Side-chain swaps in an antibody Fv against a NIPSNAP domain-containing protein

The target was a NIPSNAP domain-containing protein from Pseudomonadota: MIVDLRTYTMVPGRLNAFLELYEREGLPIQKRHLGNLIGYFVTETGTHNQVVHMWGYESAADREQRRTAMEKDPEWIAYRKKSAEAGNVQHQCNKLLRSTSFSPL

The starting Fv, with its heavy and light chains each numbered sequentially, was: VH: QVQLQQWGAGLLKPSETLSLTCGVYGESIRRHLWSWVRQPPGKRLEWIGEIFSSGSTYYHPSLKSRVTISLDMSKNQFSLNLTSVTAADTAVYFCARVQTRRGWSFDPWGQGTLVTVSS VL: DIQMTQSPSFVSASVGDRVTITCRASQGVNRWLAWYQQKPGKAPKLVIYAASSLQSGVPSRFSGSGSGTEFTLTISSLQPEDFATYYCQHSYRDYSFGQGTKLEIK

Co-folded model of the target and the binder:
């Protein structure tokens, strides 16, 4: 399994606004396309104003297909435009991870 | 606490449009994701589609060309329209709330409306 | 489309029996599986969500387990009110339901 671990750092004070917009308008679309949400977390210590979320895929090709379909979805495009205009996200990065033989995932 | 009550015509002729409404009581429809599901007599439940509080919709591919789900924010209601009905559309139709925080499960459900498409 | 297949289709059991119902998905659905109870003429009632979590107000004799492609619903000691049809449902990308398992009194 391939895991896409995504880390978004919000502008200080904008975390709740991000989460509210995402849960209402972004999450349903993203879940429909990507399917396997492993978890969605807010940091308690370390870098504040940050979410960490992970999506699982069968392969890198599976991730490509699912994300490409999502990126072409007019509803996702509209969400991304609204999210960009809201200006809540300051920085984002990701790591693509593969399971070890002893990993439960 | 949250209750769903549904209404609409239960007897249709082929080619007519099925129209059902679901009223949401005890909570705002802006807070959740809403769905229609049907159950043909003696058969499994079939998901029809869903509508987000934003107005965005997602429909089962086999019904997409005939189905419309809509919100009415002022009445705290959502509705189902299914055009060009046939005998195959005879079923009990349910509205339901989708629980994003509980595994995208359906709770609560409306009481159900039997829709019969006559010959 | 992810197809959901339940087994058995029918269970004949007595009050106090332990009953296990199986649901299999044609593709992995992670833990995105729910179980519903439906009595004749009524809407389905949510019993289990996210494979193993008990819905509020549902008796603790109900339990769910599994992940990926194979899931079970267990009623540890059957009560008279438990005679109904049970459906599994995945919510991985969209939603589909199993064909149902009718639980009848022996």
């Amino acid at each position: 399994m391939i895991v896409d671990l995504r880390t978004y750092t919000m502008v200080p004070g904008r975390l709740n606004a991000f989460l509210e917009l995402y849960e209402r308008e972004g999450l349903p679309i993203q879940k429909r396309h990507l399917g396997n949400l492993i978890g969605y977390f807010v940091t308690e210590t370390g870098t504040h104003n940050q979410v960490v979320h992970m999506w699982g895929y069968e392969s890198a090709a599976d991730r490509e297909q699912r994300r490409t379909a999502m990126e072409k979805d007019p509803e996702w495009i509209a969400y991304r435009k609204k999210s960009a205009e809201a200006g809540n996200v300051q920085h984002q990065c990701n790591k693509l991870l593969r399971s070890t033989s002893f990993s439960p995932l | 606490q949250v209750q769903l009550q549904q209404w609409g015509a239960g007897l249709l002729k082929p080619s007519e449009t099925l129209s059902l409404t679901c009223g949401v009581y005890g909570e705002s429809i802006r807070r959740h994701l809403w769905s229609w599901v049907r159950q043909p007599p003696g058969k499994r439940l079939e998901w029809i589609g869903e509508i987000f509080s934003s107005g965005s919709t997602y429909y089962h591919p086999s019904l997409k060309s005939r189905v419309t789900i809509s919100l009415d924010m002022s009445k705290n209601q959502f509705s189902l329209n299914l055009t060009s009905v046939t005998a195959a559309d005879t079923a009990v139709y349910f509205c339901a709330r989708v629980q994003t925080r509980r595994g995208w499960s359906f709770d609560p459900w409306g009481q159900g409306t039997l829709v019969t498409v006559s010959s | 489309d992810i197809q959901m297949t339940q087994s058995p289709s029918f269970v004949s059991a007595s009050v106090g029996d332990r009953v296990t119902i199986t649901c299999r998905a044609s593709q992995g659905v992670n833990r995105w599986l729910a179980w519903y109870q439906q009595k004749p003429g009524k809407a389905p009632k949510l019993v289990i969500y996210a494979a193993s979590s008990l819905q509020s107000g549902v008796p603790s004799r109900f339990s769910g387990s599994g992940s990926g492609t194979e899931f079970t619903l267990t009623i540890s000691s059957l009560q008279p009110e438990d005679f109904a049809t049970y459906y599994c449902q995945h919510s991985y990308r969209d939603y589909s339901f199993g064909q149902g398992t009718k639980l009848e009194i022996k």

All structures were generated by modelling, and all effects on binding were predicted from them rather than measured.

Trial 1 swapped R to K at light position 93, in CDR-L3. The arginine lay against target R32, G35 and R66, with its positive charge close to that of R66. Predicted affinity fell. The lysine variant could not be placed reliably on the target, but the result suggested that a positive charge alone did not reproduce what arginine offered.

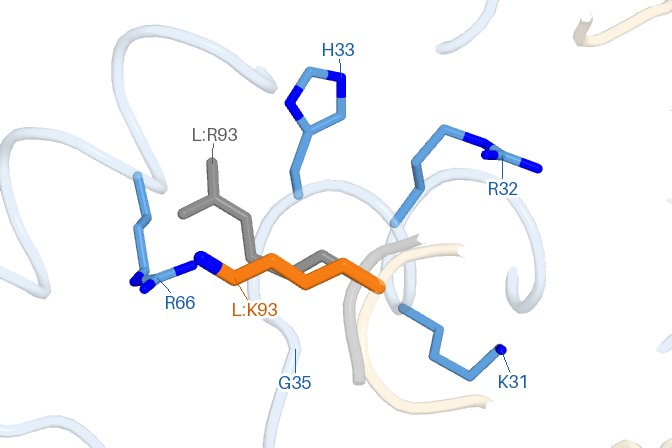
R to K at light position 93 near target R32, G35 and R66, with the old side chain gray, the new one orange and target residues blue. In every panel, a dashed line is a polar contact in that particular model; the text goes by what most predictions agree on, which may be fewer bonds.

Trial 2 swapped R to L at heavy position 101, in CDR-H3, where the arginine formed a salt bridge with target E23. The variant ranked lower than the incumbent, still the starting design. Its contacts were uncertain, although leucine cannot pair with a carboxylate, making the lost salt bridge a likely cause.

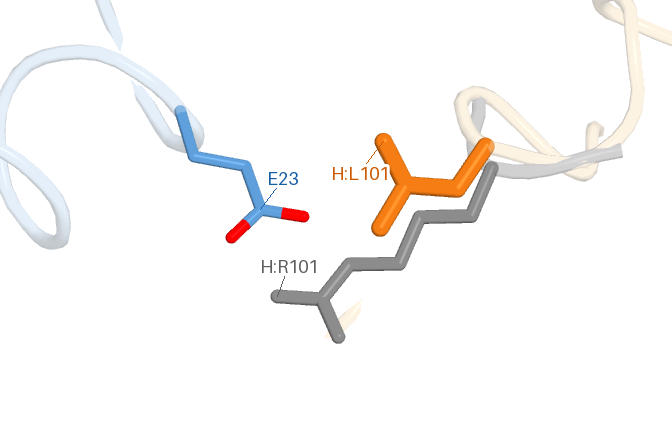
R to L at heavy position 101 beside target E23, overlaid on the earlier design's pose.

In trial 3, Y to F at heavy position 58 removed the hydroxyl from a CDR-H2 ring that rested on target R32. The swap was predicted to weaken binding, and no dependable pose emerged. Because the ring was retained, the hydroxyl probably contributed something, perhaps by suiting a polar environment.

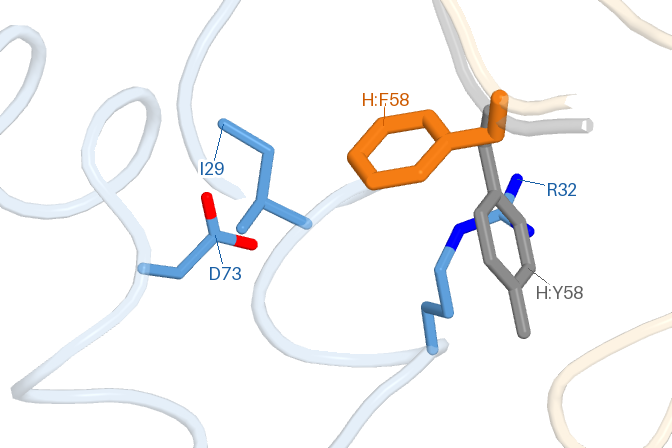
Y to F at heavy position 58, with target I29, R32 and D73.

Trial 4 exchanged R to K at heavy position 31, a CDR-H1 residue without persistent contact with the target. This design underperformed in silico. Its binding geometry was unresolved, and the contacts did not explain the decline.

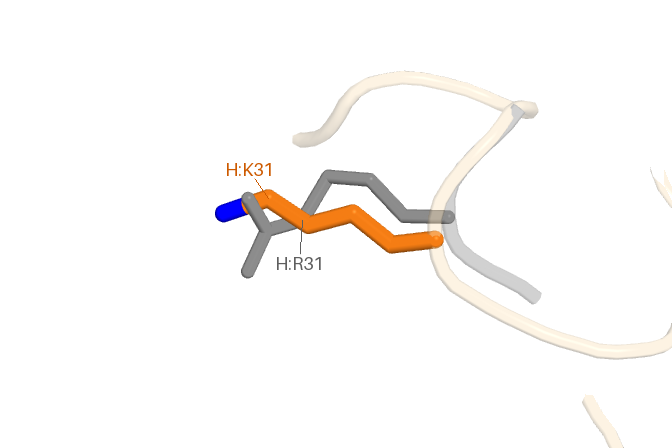
R to K at heavy position 31, with no target residue near enough to draw.

Trial 5 swapped R to E at light position 93, reversing the charge that sat beside target R32, G35 and R66. Predicted affinity fell, and the glutamate could not be located with confidence. An acid might have been expected to suit the neighbouring arginines, so simple charge matching appeared to be a poor guide here.

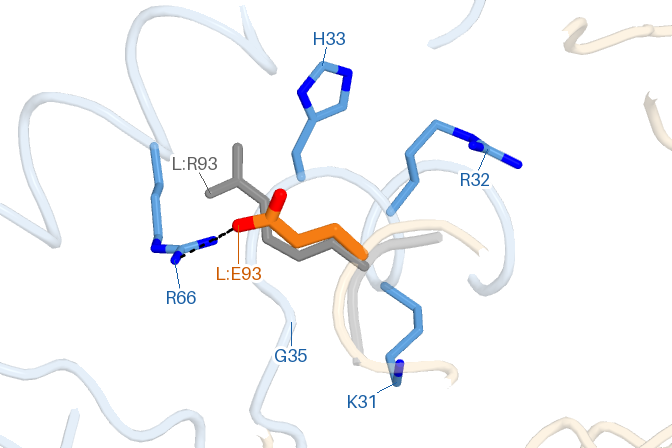
R to E at light position 93, with target R32, G35 and R66.

Trial 6 changed R to N at heavy position 101, replacing the salt-bridge partner of target E23 with a small amide. The swap was predicted to be damaging and gave no trustworthy contacts. With polar asparagine and nonpolar leucine both ranking below arginine, the position seemed to need positive charge, long reach or both.

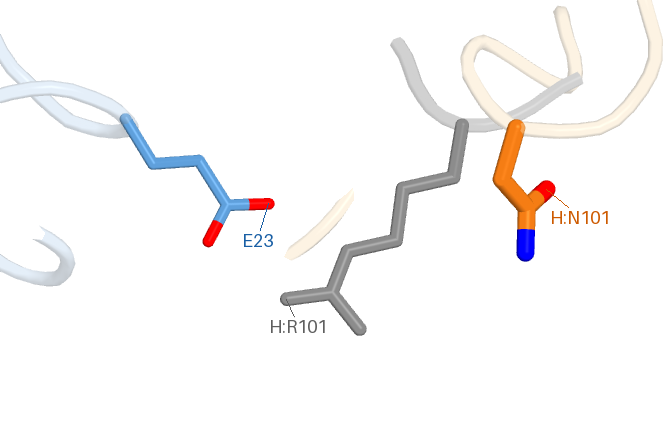
R to N at heavy position 101, with target E23.

Trial 7 swapped Y to W at light position 92, where the CDR-L3 tyrosine lay over target loop residues G35 and N36. The variant ranked lower, leaving the starting design as the incumbent. Its placement was uncertain. Glycine exposes backbone on which a flat ring can rest, but the larger indole may have fitted that surface poorly or lacked a useful hydroxyl.

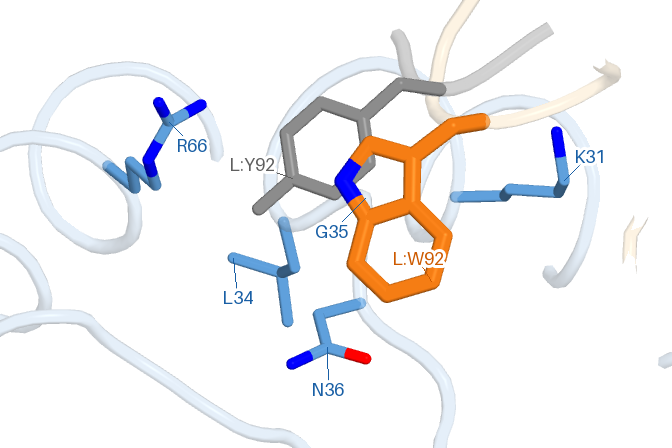
Y to W at light position 92, with target K31, G35, N36 and R66.

Trial 8 combined three light-chain swaps: N to S at position 30, W to Y at position 32 and D to G at position 94. In CDR-L1, N30 had hydrogen-bonded to target N36, and W32 had rested against target K31 and L37. Light D94 had no lasting target contact. The combination outperformed the starting design in silico and became the incumbent.

Light S30 only grazed target N36, while light Y32 kept the contact with target K31 and gained a hydrogen bond to the backbone of target L37. Elsewhere, heavy W104 lost its contact with target P28, and light R93 its contact with target R32. The new hydrogen bond may have helped, as may the backbone freedom of glycine, but no swap was tested alone and none could be credited individually.

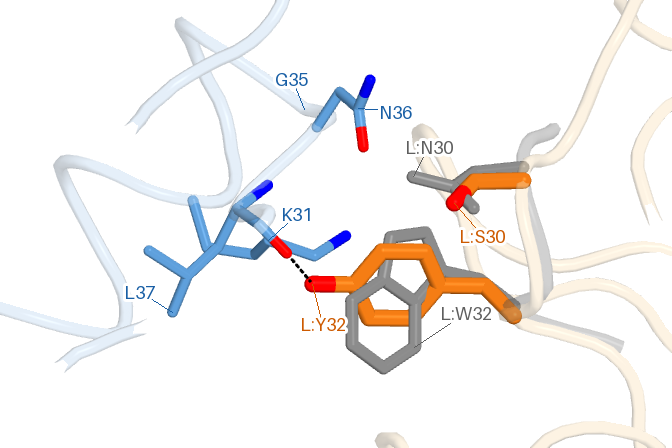
W to Y at light position 32 and N to S at light position 30, with target K31, G35, N36 and L37.

Trial 9 swapped R to D at light position 93. In the new incumbent, this arginine hydrogen-bonded to the backbone of target L34 and touched target G35 and R66. Predicted affinity fell sharply, and the complex could not be modelled with confidence. The short aspartate side chain cannot donate a hydrogen bond to backbone, a limitation shared with glutamate that may have outweighed any attraction to target R66.

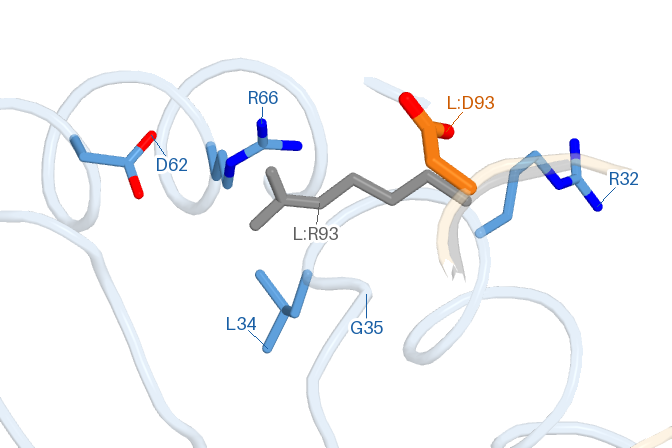
R to D at light position 93, overlaid on the earlier design's pose, with target L34, G35, D62 and R66.

Trial 10 combined S to I at heavy position 56, T to N at heavy position 100 and R to Y at light position 93. Heavy S56 had hydrogen-bonded to target E75, heavy T100 had brushed target E23, and light R93 had contacted target L34, G35 and R66. The design ranked far lower and had no reliable pose. Isoleucine could not have kept the serine's side-chain hydrogen bond, and tyrosine may have been too rigid to replace arginine, but the effects could not be separated.

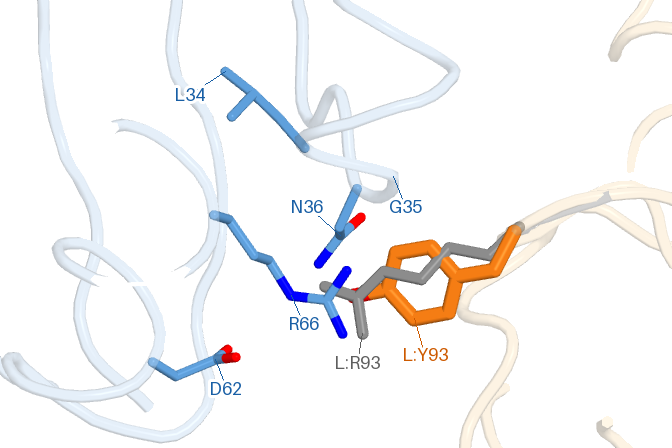
R to Y at light position 93, overlaid on the earlier design's pose, with target L34, G35, N36 and R66.

Trial 11 introduced R to Q at light position 93, again replacing the residue that bonded to the target L34 backbone and lay beside target G35 and R66. The swap was predicted to be tolerated, with essentially no change in rank, and the incumbent was kept. Glutamine hydrogen-bonded to target R66 instead. That bond and the removal of charge repulsion plausibly offset the lost contacts. Given the earlier lysine result, the arrangement of hydrogen-bonding groups seemed to matter more than positive charge.

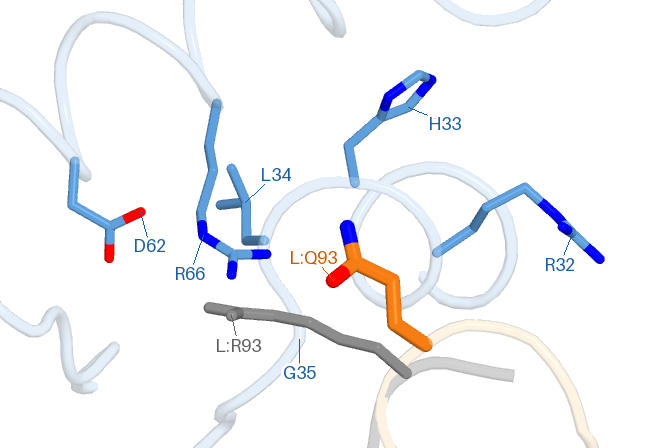
R to Q at light position 93, with target L34, G35, D62 and R66.

Trial 12 swapped R to K at heavy position 30, a CDR-H1 residue in marginal contact with target R24. Predicted affinity stayed about level, and the swap was not carried forward. Lysine made the same glancing contact, consistent with a peripheral position that accepted either basic residue.

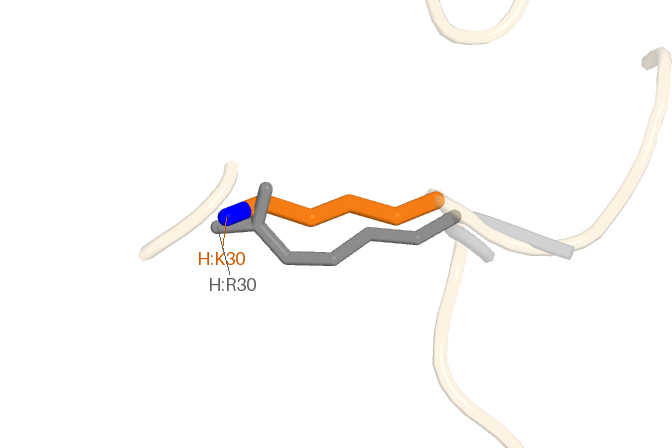
R to K at heavy position 30, with no target residue close enough to show.

Trial 13 changed Y to F at light position 92. The tyrosine covered target G35 and N36, and its backbone hydrogen-bonded to target K31. The swap was predicted to weaken binding greatly, and the new contacts could not be established. Phenylalanine could in principle have kept both the ring contact and the backbone bond, so this result, like that for tryptophan, pointed to a role for the hydroxyl.

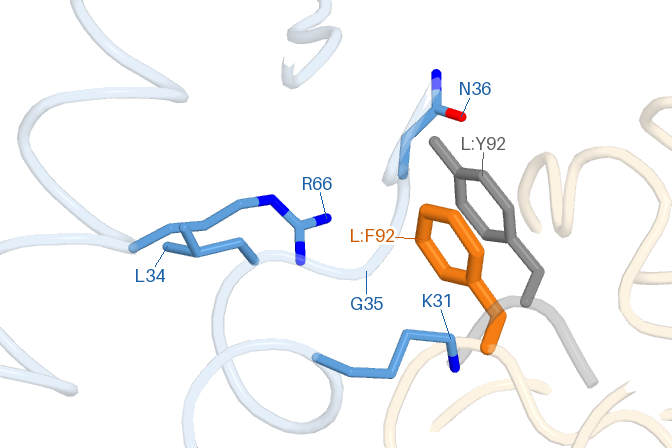
Y to F at light position 92, with target K31, G35, N36 and R66.

Trial 14 swapped Y to V at heavy position 58, replacing the ring against target R32 with a small branched side chain. The variant underperformed the incumbent in silico. Valine still touched target R32, so that contact alone was apparently insufficient. Together with the phenylalanine result, this suggested that the position favored a hydroxyl held at the full reach of tyrosine.

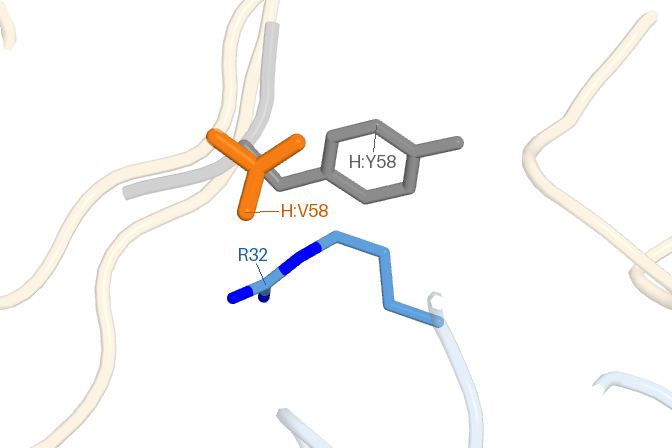
Y to V at heavy position 58, with target R32.

Trial 15 swapped F to L at heavy position 52, in CDR-H2, where the ring sat on the helical target residues P28 and I29. Predicted affinity rose, and the variant became the incumbent. Leucine retained both contacts. A smaller, more flexible aliphatic side chain may have fitted this nonpolar patch more comfortably, although the unchanged partners gave no direct explanation.

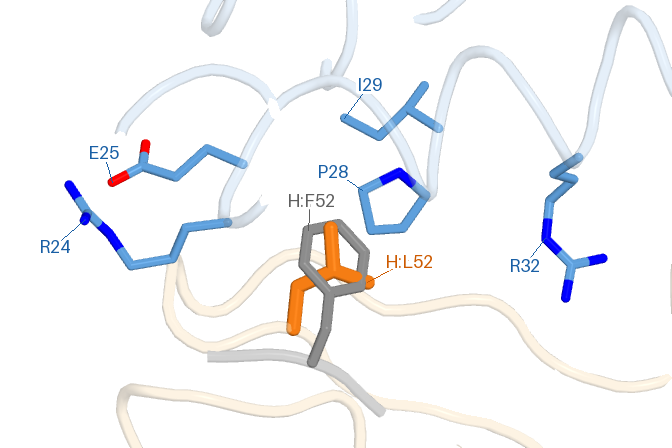
F to L at heavy position 52, with target E25, P28 and I29.

Trial 16 repeated R to K at heavy position 31, where the arginine still made no sustained target contact. This time the variant ranked higher and replaced the incumbent. Lysine did not engage the target steadily either, so contacts explained neither this gain nor the loss in trial 4. Any effect was probably indirect and dependent on the swaps adopted in between.

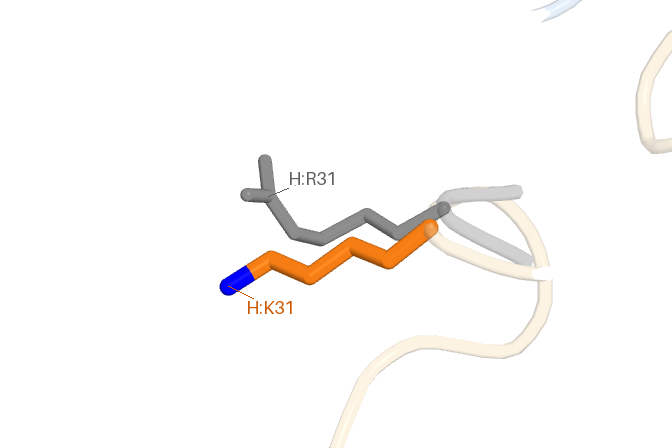
R to K at heavy position 31, with no target residue within drawing range.

The design from trial 16 was the best overall, ranking far higher than the start and giving a confidently predicted interface. It carried the three light-chain swaps of trial 8, F to L at heavy position 52 and R to K at heavy position 31: VH: QVQLQQWGAGLLKPSETLSLTCGVYGESIRKHLWSWVRQPPGKRLEWIGEILSSGSTYYHPSLKSRVTISLDMSKNQFSLNLTSVTAADTAVYFCARVQTRRGWSFDPWGQGTLVTVSS VL: DIQMTQSPSFVSASVGDRVTITCRASQGVSRYLAWYQQKPGKAPKLVIYAASSLQSGVPSRFSGSGSGTEFTLTISSLQPEDFATYYCQHSYRGYSFGQGTKLEIK

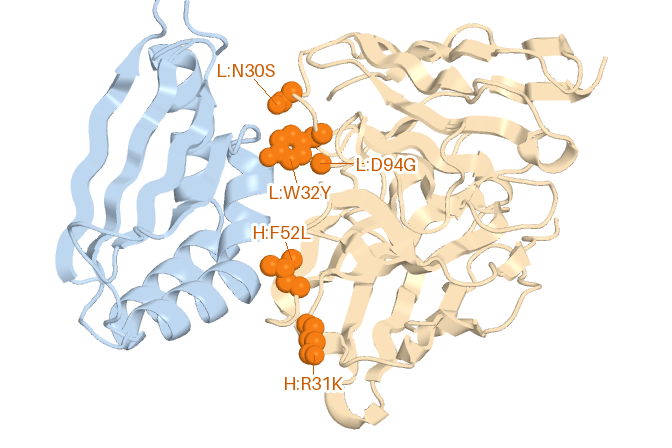
The whole final complex, with the target pale blue, the binder pale orange and side chains that differ from the start as orange spheres.

Overall, the predictions favored nonpolar contact with the helical surface around target P28, bordered by specific polar interactions. Heavy L33 and L52 covered that proline, with leucine preferred to phenylalanine at position 52, while heavy W104 lay against target L27 and K31. Heavy R101 and E50 formed salt bridges with target E23 and R32, respectively, and heavy S56 hydrogen-bonded to target E75. Tyrosine was favored at heavy 58 and light 92. In the final model these residues hydrogen-bonded to target D73 and R66, respectively, which may explain why replacements without a hydroxyl ranked lower.

On the light-chain side, the favored design also relied on backbone hydrogen bonds. The backbones of light S91 and Y92 engaged target K31, light Y32 reached the backbone of target L37, and light R93 now reached that of target H33. Light 93 was best served by arginine or glutamine, despite the positive charge nearby. The predictions argued against acids or lysine there, against shorter neutral residues at heavy 101, and against even conservative replacement of heavy Y58 or light Y92. Lysine at heavy 31 was favored only once the other retained swaps were in place.